User: The target is the F0F1 ATP synthase epsilon subunit from Cryptobacteroides.

Target sequence: MKLVIVSPTRTLCSTETDEVTFPGSAGRFTVLTGHAPLLSSLSAGEITYTSGKDRTVIAVKSGVVRVKDDNIEACVVTAEGDKR

Starting antibody Fv, with heavy (HC) and light (LC) chains each numbered sequentially: VH: DVKLVESGGGLVKLGGSLKLSCAASGFTLSDYWMSWVRQTPEKRLELVAVIDDGIGQTYYPDTVKGRFTISRDNAQNTLYLQMSSLKSEDTALYYCARLFISGLYTKSYWGQGTTLTVSS VL: DVVMTQTPLSLPVSLGDQASISCRSSQSFLDSSRKNRLHWYLQKPGQSPKLLIYKLSNRASGVPDRFSGSGSGTDFTLKISRVEAEDLGVYFCSQIRNNSYTFGGGTKLEIK

Structure prediction before any mutation:
Amino acid sequence: MKLVIVSPTRTLCSTETDEVTFPGSAGRFTVLTGHAPLLSSLSAGEITYTSGKDRTVIAVKSGVVRVKDDNIEACVVTAEGDKR
Amino acid sequence: DVKLVESGGGLVKLGGSLKLSCAASGFTLSDYWMSWVRQTPEKRLELVAVIDDGIGQTYYPDTVKGRFTISRDNAQNTLYLQMSSLKSEDTALYYCARLFISGLYTKSYWGQGTTLTVSS
Amino acid sequence: DVVMTQTPLSLPVSLGDQASISCRSSQSFLDSSRKNRLHWYLQKPGQSPKLLIYKLSNRASGVPDRFSGSGSGTDFTLKISRVEAEDLGVYFCSQIRNNSYTFGGGTKLEIK
């Protein structure tokens, strides 16, 4: 799957992944290869994804994610996105 | 060790109902995508129900949609398949399975299966 | 809907032979994501299915290197370089799509 995570100011992640866990507004959920189309809002929490053996965690305040055809696109707000 | 044990199969008349159970041990069901897969007398495999790891969203092929319901009991760590309006085509060996592959999960786990026979 | 077509339905072999099993997908969507979605299973006599090859070409844990998977487009192949008695059974290809699996019809590998 192709995972792209952006904030208003930069790209936080652009990588290949086999699994991504999101803090959905209805609760935590995991996207795996072959997932049906999805549009979900994100609450405060952590996005966790695996690339090879490495597990990466991105803390977010809010956001939205779209899943289609093994493409995962998330637009998020982080602490860094709160520039003065 | 991961173990899946199905039960509740039997002989049911056309149009009847039956509930299958799958007791899981060695892992927490709600942390994984879980499924029911049936094997017909012709040895064909068909996935008939899926429940996701998060909020428990469910997915069904058109062949069983509206007739089959997957659910789980997190306290008992047990997966269920409620079947209704049974047809002769539903006669099969039903497996409880954890099939969904990721970079961290490169094994599948299947139970021994439980048999449903639909008679006229 | 996706159809997975396996050939042959039955493959009689002598021990030590090379075996080749074909799987074809009806769906063009598979072309964009095929390697991550294609898996092979082996069901030995009297057993439940077991993952053999995942993501087109990766051997599952404990699977010998005489097993290899390959393919492109809509056409995929499982090869066994030297068949052993423990390799006998029914082989299934599969594709994951829309939170579900579609399986091929199976290929029975058996002794001549």

Expert: Every structure here is predicted, and the binding outcomes are computed from those structures rather than measured.

User: What happens in the first trial, HC D53->V in CDR-H2?

Expert: The swap is predicted to destabilize the complex severely. The aspartate forms a salt bridge with target R28 and hydrogen-bonds to both the side chain and backbone of target T30. Valine's side chain can do neither job, which probably explains why no reliable pose emerges.

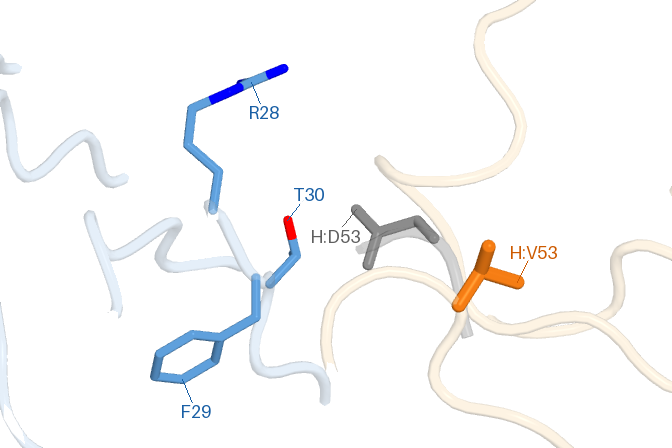
HC D53->V near target R28, F29 and T30, with the old side chain gray, the new one orange and the target's residues blue. Each close-up shows one of several predicted models, with close polar atoms joined by dashes; the text follows the consensus of the predictions, so the two can differ.

User: How about HC D53->Y together with HC S102->Y in CDR-H3?

Expert: The pair is computed to be unfavorable, and the binding mode becomes uncertain. HC S102 only grazes target D18, E19 and L32. Losing the charge that pairs with target R28 is a plausible cause, though either bulky ring could contribute.

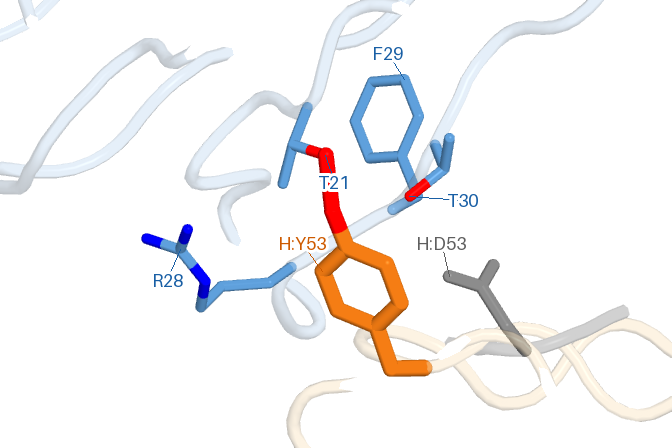
HC D53->Y with target T21, R28, F29 and T30.

User: And HC L104->M in CDR-H3?

Expert: Predicted stability is essentially unchanged. Leucine brushes target E19 and R55, while methionine lies against target K53, and HC I55 loses touch with target A26. Trading hydrophobic side chains seems to offer little among these charged neighbors.

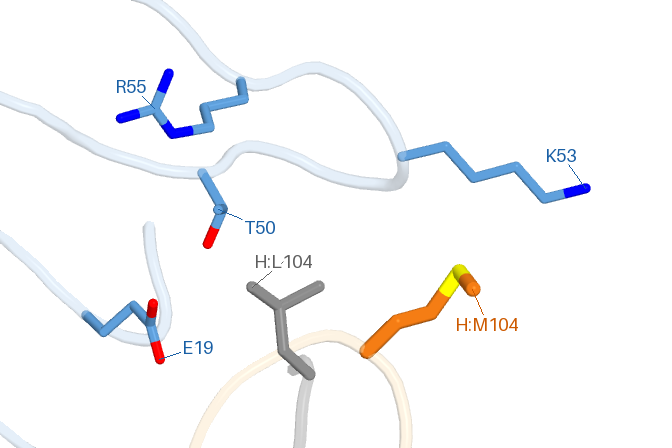
HC L104->M with target E19, T50, K53 and R55.

User: What does LC N98->I do in CDR-L3?

Expert: It is computed to be strongly unfavorable. The asparagine makes a backbone-to-backbone hydrogen bond with target G34, whereas the variant cannot be placed with confidence. Isoleucine has the same backbone groups, so its branched side chain may disturb the loop shape that presents them.

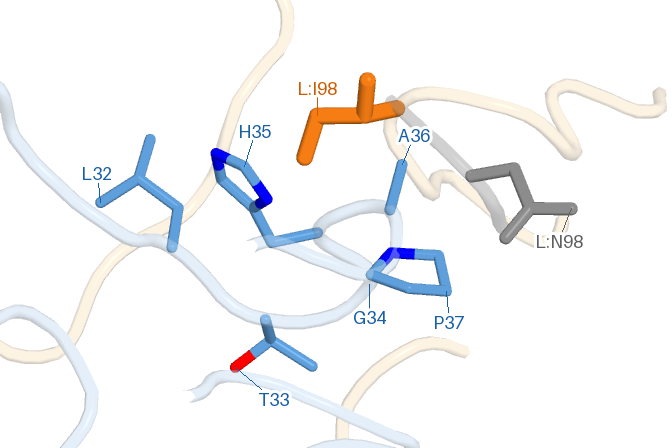
LC N98->I, overlaid on the earlier design's pose, with target L32 through P37.

User: What about LC N36->K in CDR-L1?

Expert: The computed effect is neutral. Asparagine skims target M1 and T33, while lysine forms salt bridges with target E16 and D18. HC I55 also gains a backbone hydrogen bond with target R28. The cost of desolvating and immobilizing lysine may cancel the benefit.

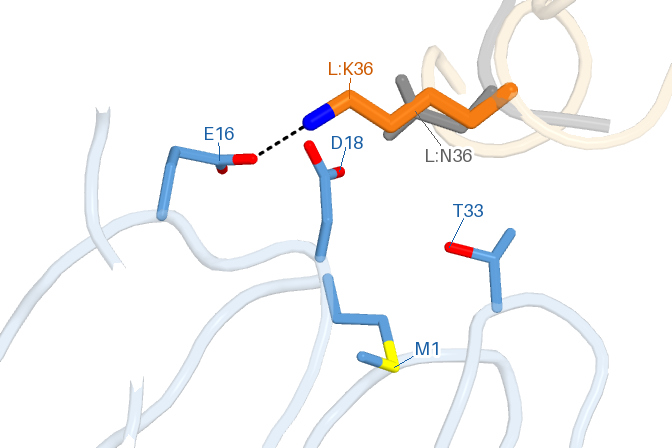
LC N36->K with target M1, E16, D18 and T33.

User: How does LC N99->V in CDR-L3 fare?

Expert: This swap is predicted to destabilize the complex. The asparagine hydrogen-bonds to the backbone of target G34 and A36 and rests against target H35 and A36. Valine yields no dependable pose, suggesting that this target loop prefers a small polar partner.

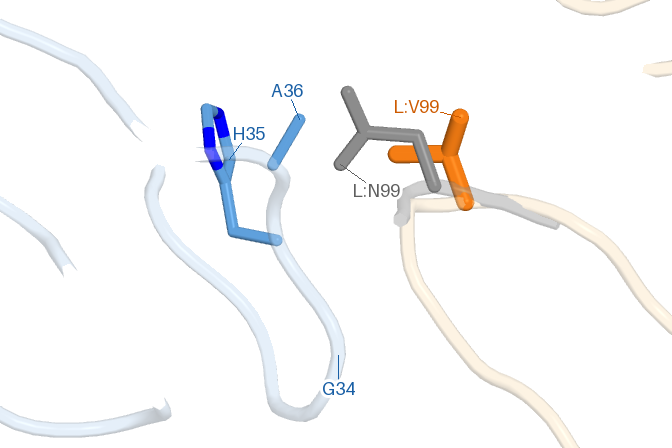
LC N99->V with target G34, H35 and A36.

User: And LC R37->S in CDR-L1?

Expert: It makes no appreciable predicted difference. Arginine's salt bridge with target D70 gives way to a faint contact with target T33. Meanwhile, HC I55 trades its contact with target A26 for the backbone bond to target R28. The D70 bridge looks dispensable.

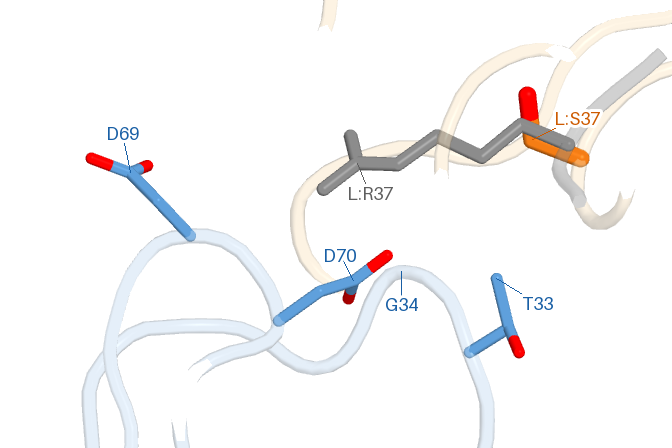
LC R37->S with target T33, G34, D69 and D70.

User: What comes of LC S33->N in the same loop?

Expert: The complex is computed to be about as stable as before. Serine sits at the fringe of target D69 and D70. Asparagine settles against D70, but that closer contact apparently adds little.

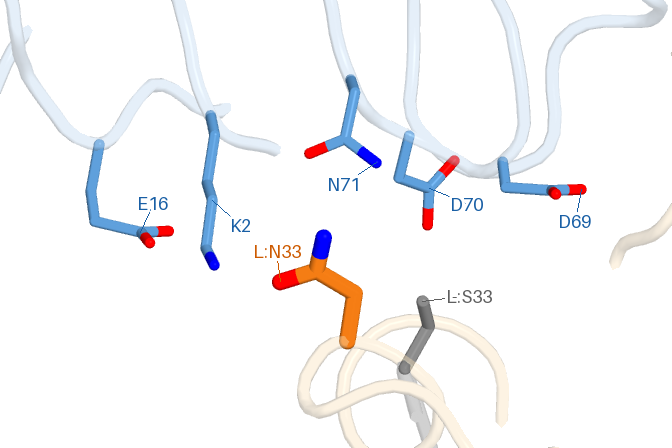
LC S33->N with target K2, E16, D69, D70 and N71.

User: What about HC S102->T in CDR-H3?

Expert: This is predicted to stabilize the complex, and it joins the working design. Threonine, like serine, makes only glancing contact with target E19 and L32, and it no longer reaches target D18. HC I55 again exchanges target A26 for the backbone bond to target R28, but that also happens in a neutral trial. The contacts do not explain the gain.

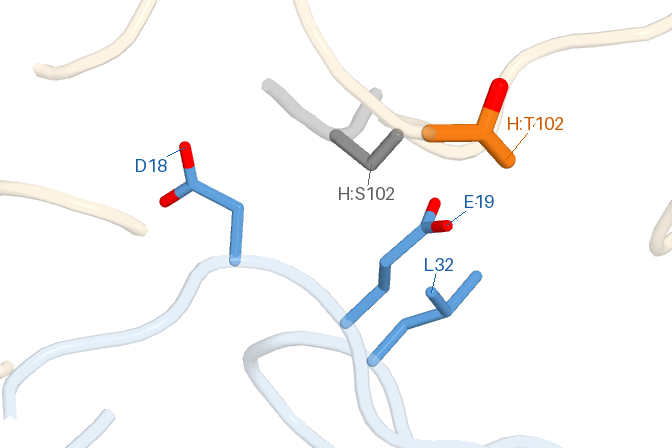
HC S102->T with target D18, E19 and L32.

User: How does LC R97->K in CDR-L3 compare with that design?

Expert: The prediction hardly moves. Both residues are positive, and both just brush target G34, so the interface stays much the same.

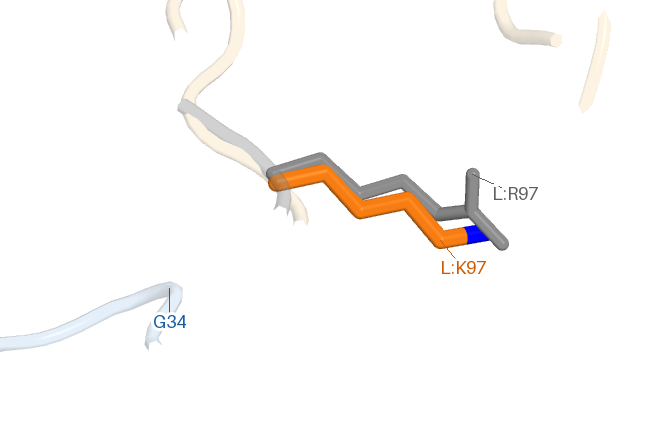
LC R97->K with target G34.

User: What if HC S30->D in CDR-H1 comes with HC L104->R?

Expert: Together they are computed to be favorable, and both enter the working design. HC position 30 goes from marginal contact with target R28 to hydrogen-bonding it through the backbone. HC L104 lies against target K53 in the previous design, whereas arginine forms a salt bridge with target E19 and contacts target T50, despite the like charge of target R55 nearby.

HC G103 also gains a backbone hydrogen bond to target D18, and HC I55 meets target F29. Better charge matching is a likely reason, but neither swap can be credited alone.

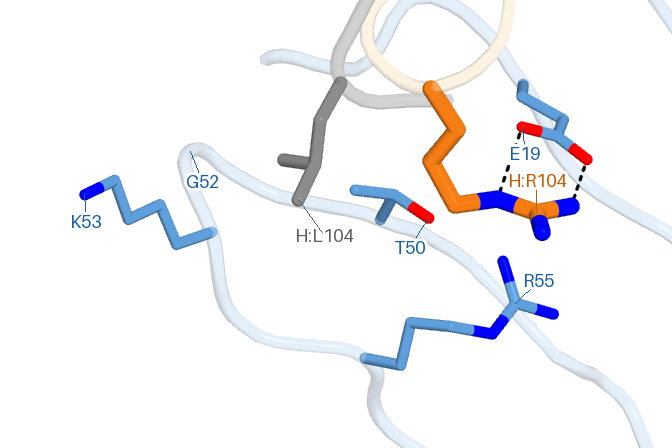
HC L104->R with target E19, T50, G52, K53 and R55.

User: And HC T102->L?

Expert: The swap is computed to be unfavorable. In the current working design, threonine hydrogen-bonds to target E19. Leucine contacts target E19 and L32 but lacks a hydroxyl, and the HC G103 backbone bond shifts from target D18 to E19. A small polar residue seems better suited here.

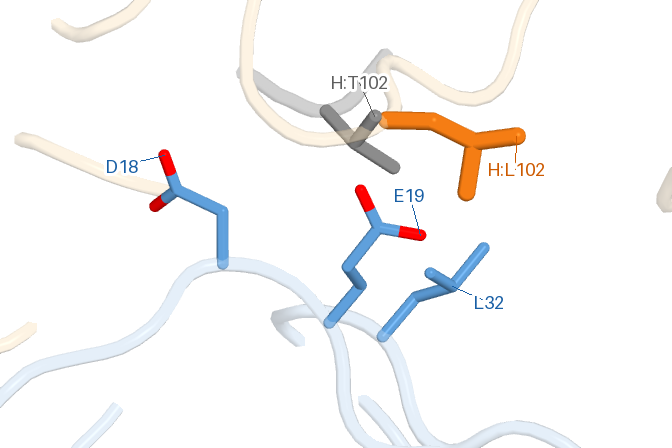
HC T102->L with target D18, E19 and L32.

User: What happens with HC W33->T in CDR-H1 plus LC I96->T in CDR-L3?

Expert: A large destabilization of the complex is predicted. Tryptophan hydrogen-bonds to the backbone of target T30 and covers target L32 and H35, while threonine scarcely reaches L32. LC position 96 stays in light contact with target T33 and G34. A new salt bridge from HC D30 to target R28 does not compensate. The missing indole ring is the likelier cause, although the swaps are not separated.

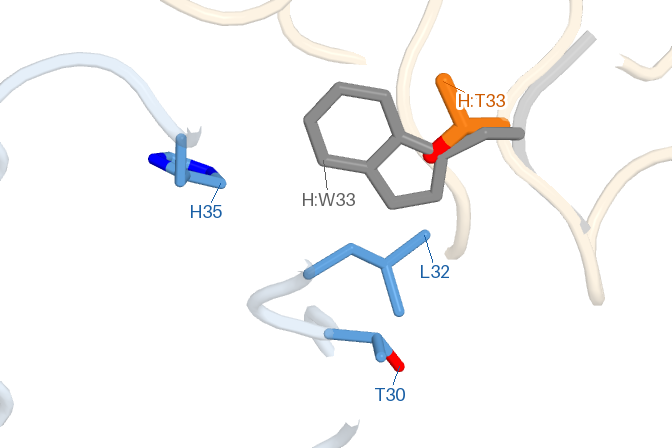
HC W33->T with target T30, L32 and H35.

User: How about LC I96->E with LC N99->H?

Expert: This combination is computed to be highly unfavorable. No trustworthy pose remains to compare with isoleucine's light contacts or asparagine's hydrogen bonds to target G34 and A36. As with valine, replacing LC N99 may upset the fit to that loop, but the added glutamate could also be responsible.

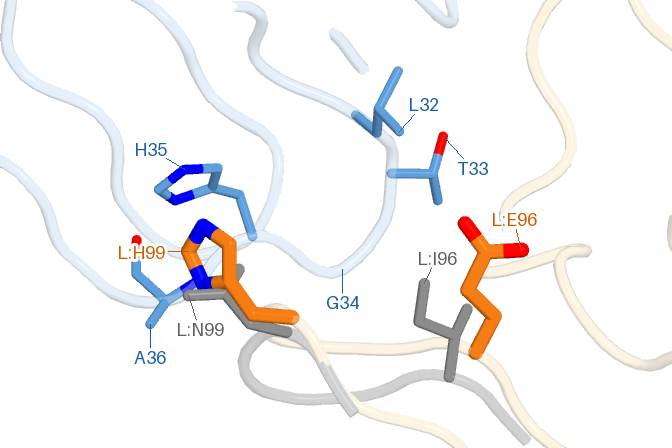
LC I96->E and LC N99->H, overlaid on the earlier design's pose, with target L32 through A36.

User: And HC G54->I with HC I55->V in CDR-H2?

Expert: They are predicted to destabilize the complex sharply. Glycine only skirts target R28, while isoleucine presses against it. Valine keeps contact with target G27 but loses target F29 and the backbone bond to R28.

HC D30 loses its hydrogen bond to R28, and HC D31 and D53 lose their salt bridges to it. New contacts from LC R37 and I96 to target G34 do not make up for this. Bulk at HC position 54 may displace R28 from its acidic partners, though valine's share is unknown.

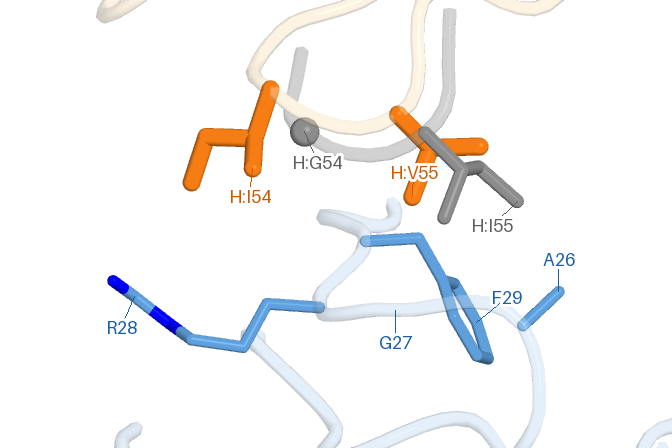
HC G54->I and HC I55->V with target A26, G27, R28 and F29.

User: What does HC R104->E do?

Expert: The charge reversal is computed to be unfavorable. Arginine's salt bridge with target E19 and contact with target T50 disappear, and glutamate sits near E19's like charge. HC F100 also loses target L32, and HC G103 its bond to target D18. Pairing with E19 appears to matter more than avoiding target R55.

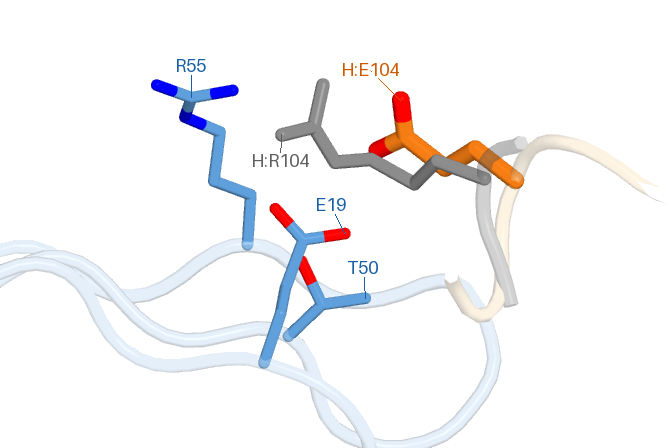
HC R104->E with target E19, T50 and R55.

User: What about HC I55->L with LC R37->T?

Expert: The predicted result is level with the working design. Leucine keeps target G27 and the backbone bond to target R28, touching target A26 instead of F29. Threonine gives up the salt bridge with target D70 and, along with LC N36, leans on target T33. That bridge again seems optional.

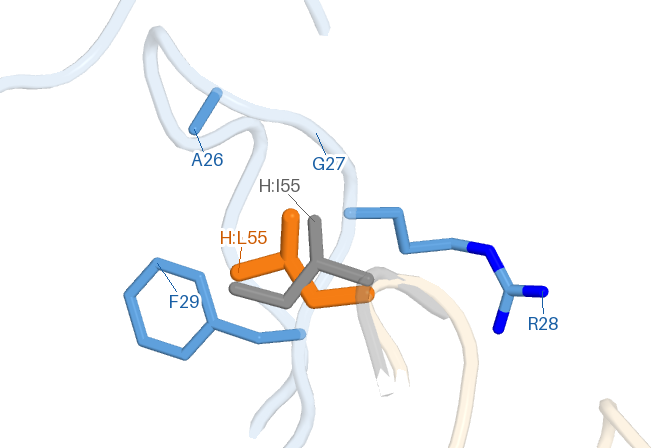
HC I55->L with target A26, G27, R28 and F29.

User: And HC D52->G in CDR-H2?

Expert: It is predicted to stabilize the complex and is carried forward. Neither residue has a consistent target contact, so the effect is presumably indirect. HC D30 gains a salt bridge with target R28, while LC N99 loses its packing against target A36. Glycine may relax the loop or relieve charge crowding beside HC D53.

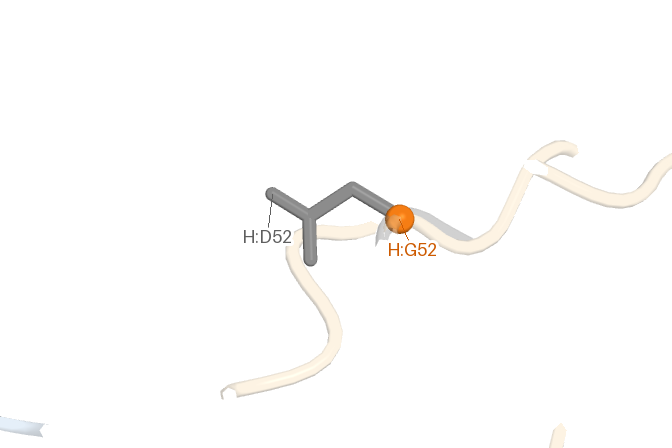
HC D52->G, with no target residue close enough to be drawn.

User: Which design comes out best overall?

Expert: The one carrying HC S30->D, D52->G, S102->T and L104->R, with LC unchanged. It is computed to be far more favorable than the start, and its interface is predicted with confidence.

Final sequence: VH: DVKLVESGGGLVKLGGSLKLSCAASGFTLDDYWMSWVRQTPEKRLELVAVIGDGIGQTYYPDTVKGRFTISRDNAQNTLYLQMSSLKSEDTALYYCARLFITGRYTKSYWGQGTTLTVSS VL: DVVMTQTPLSLPVSLGDQASISCRSSQSFLDSSRKNRLHWYLQKPGQSPKLLIYKLSNRASGVPDRFSGSGSGTDFTLKISRVEAEDLGVYFCSQIRNNSYTFGGGTKLEIK

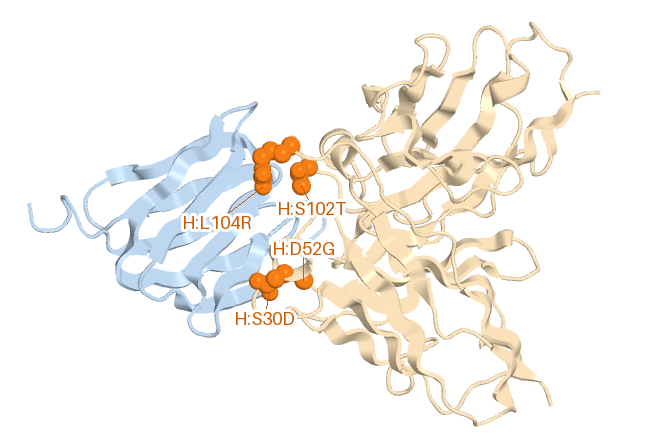
The final complex, with the target pale blue, the binder pale orange and side chains that differ from the start as orange spheres.

User: So what does this target want from a binder?

Expert: The predictions favor acidic side chains around target R28, supplied by HC D30, D31 and especially D53, which also hydrogen-bonds to target T30. Beside them, the favored arrangement has glycine at HC positions 52 and 54 and isoleucine or leucine at 55, along the target's strand. Target L32 suits aromatic cover from HC W33 and F100, with the tryptophan also reaching target H35.

Target E19 favors a small hydroxyl-bearing residue at HC position 102 and arginine at 104, while HC G103 and LC K55 engage target D18. The target loop from G34 to A36 is best matched by asparagines at LC positions 98 and 99, which bond to its backbone.

The predictions argue against branched hydrophobic replacements for HC D53 or those asparagines, leucine at HC position 102 and a negative charge at 104. Shrinking HC W33 and enlarging HC G54 also look risky, though each appears only in a paired swap. The CDR-L1 positions tried are tolerant, and adding or removing salt bridges there brings little predicted change.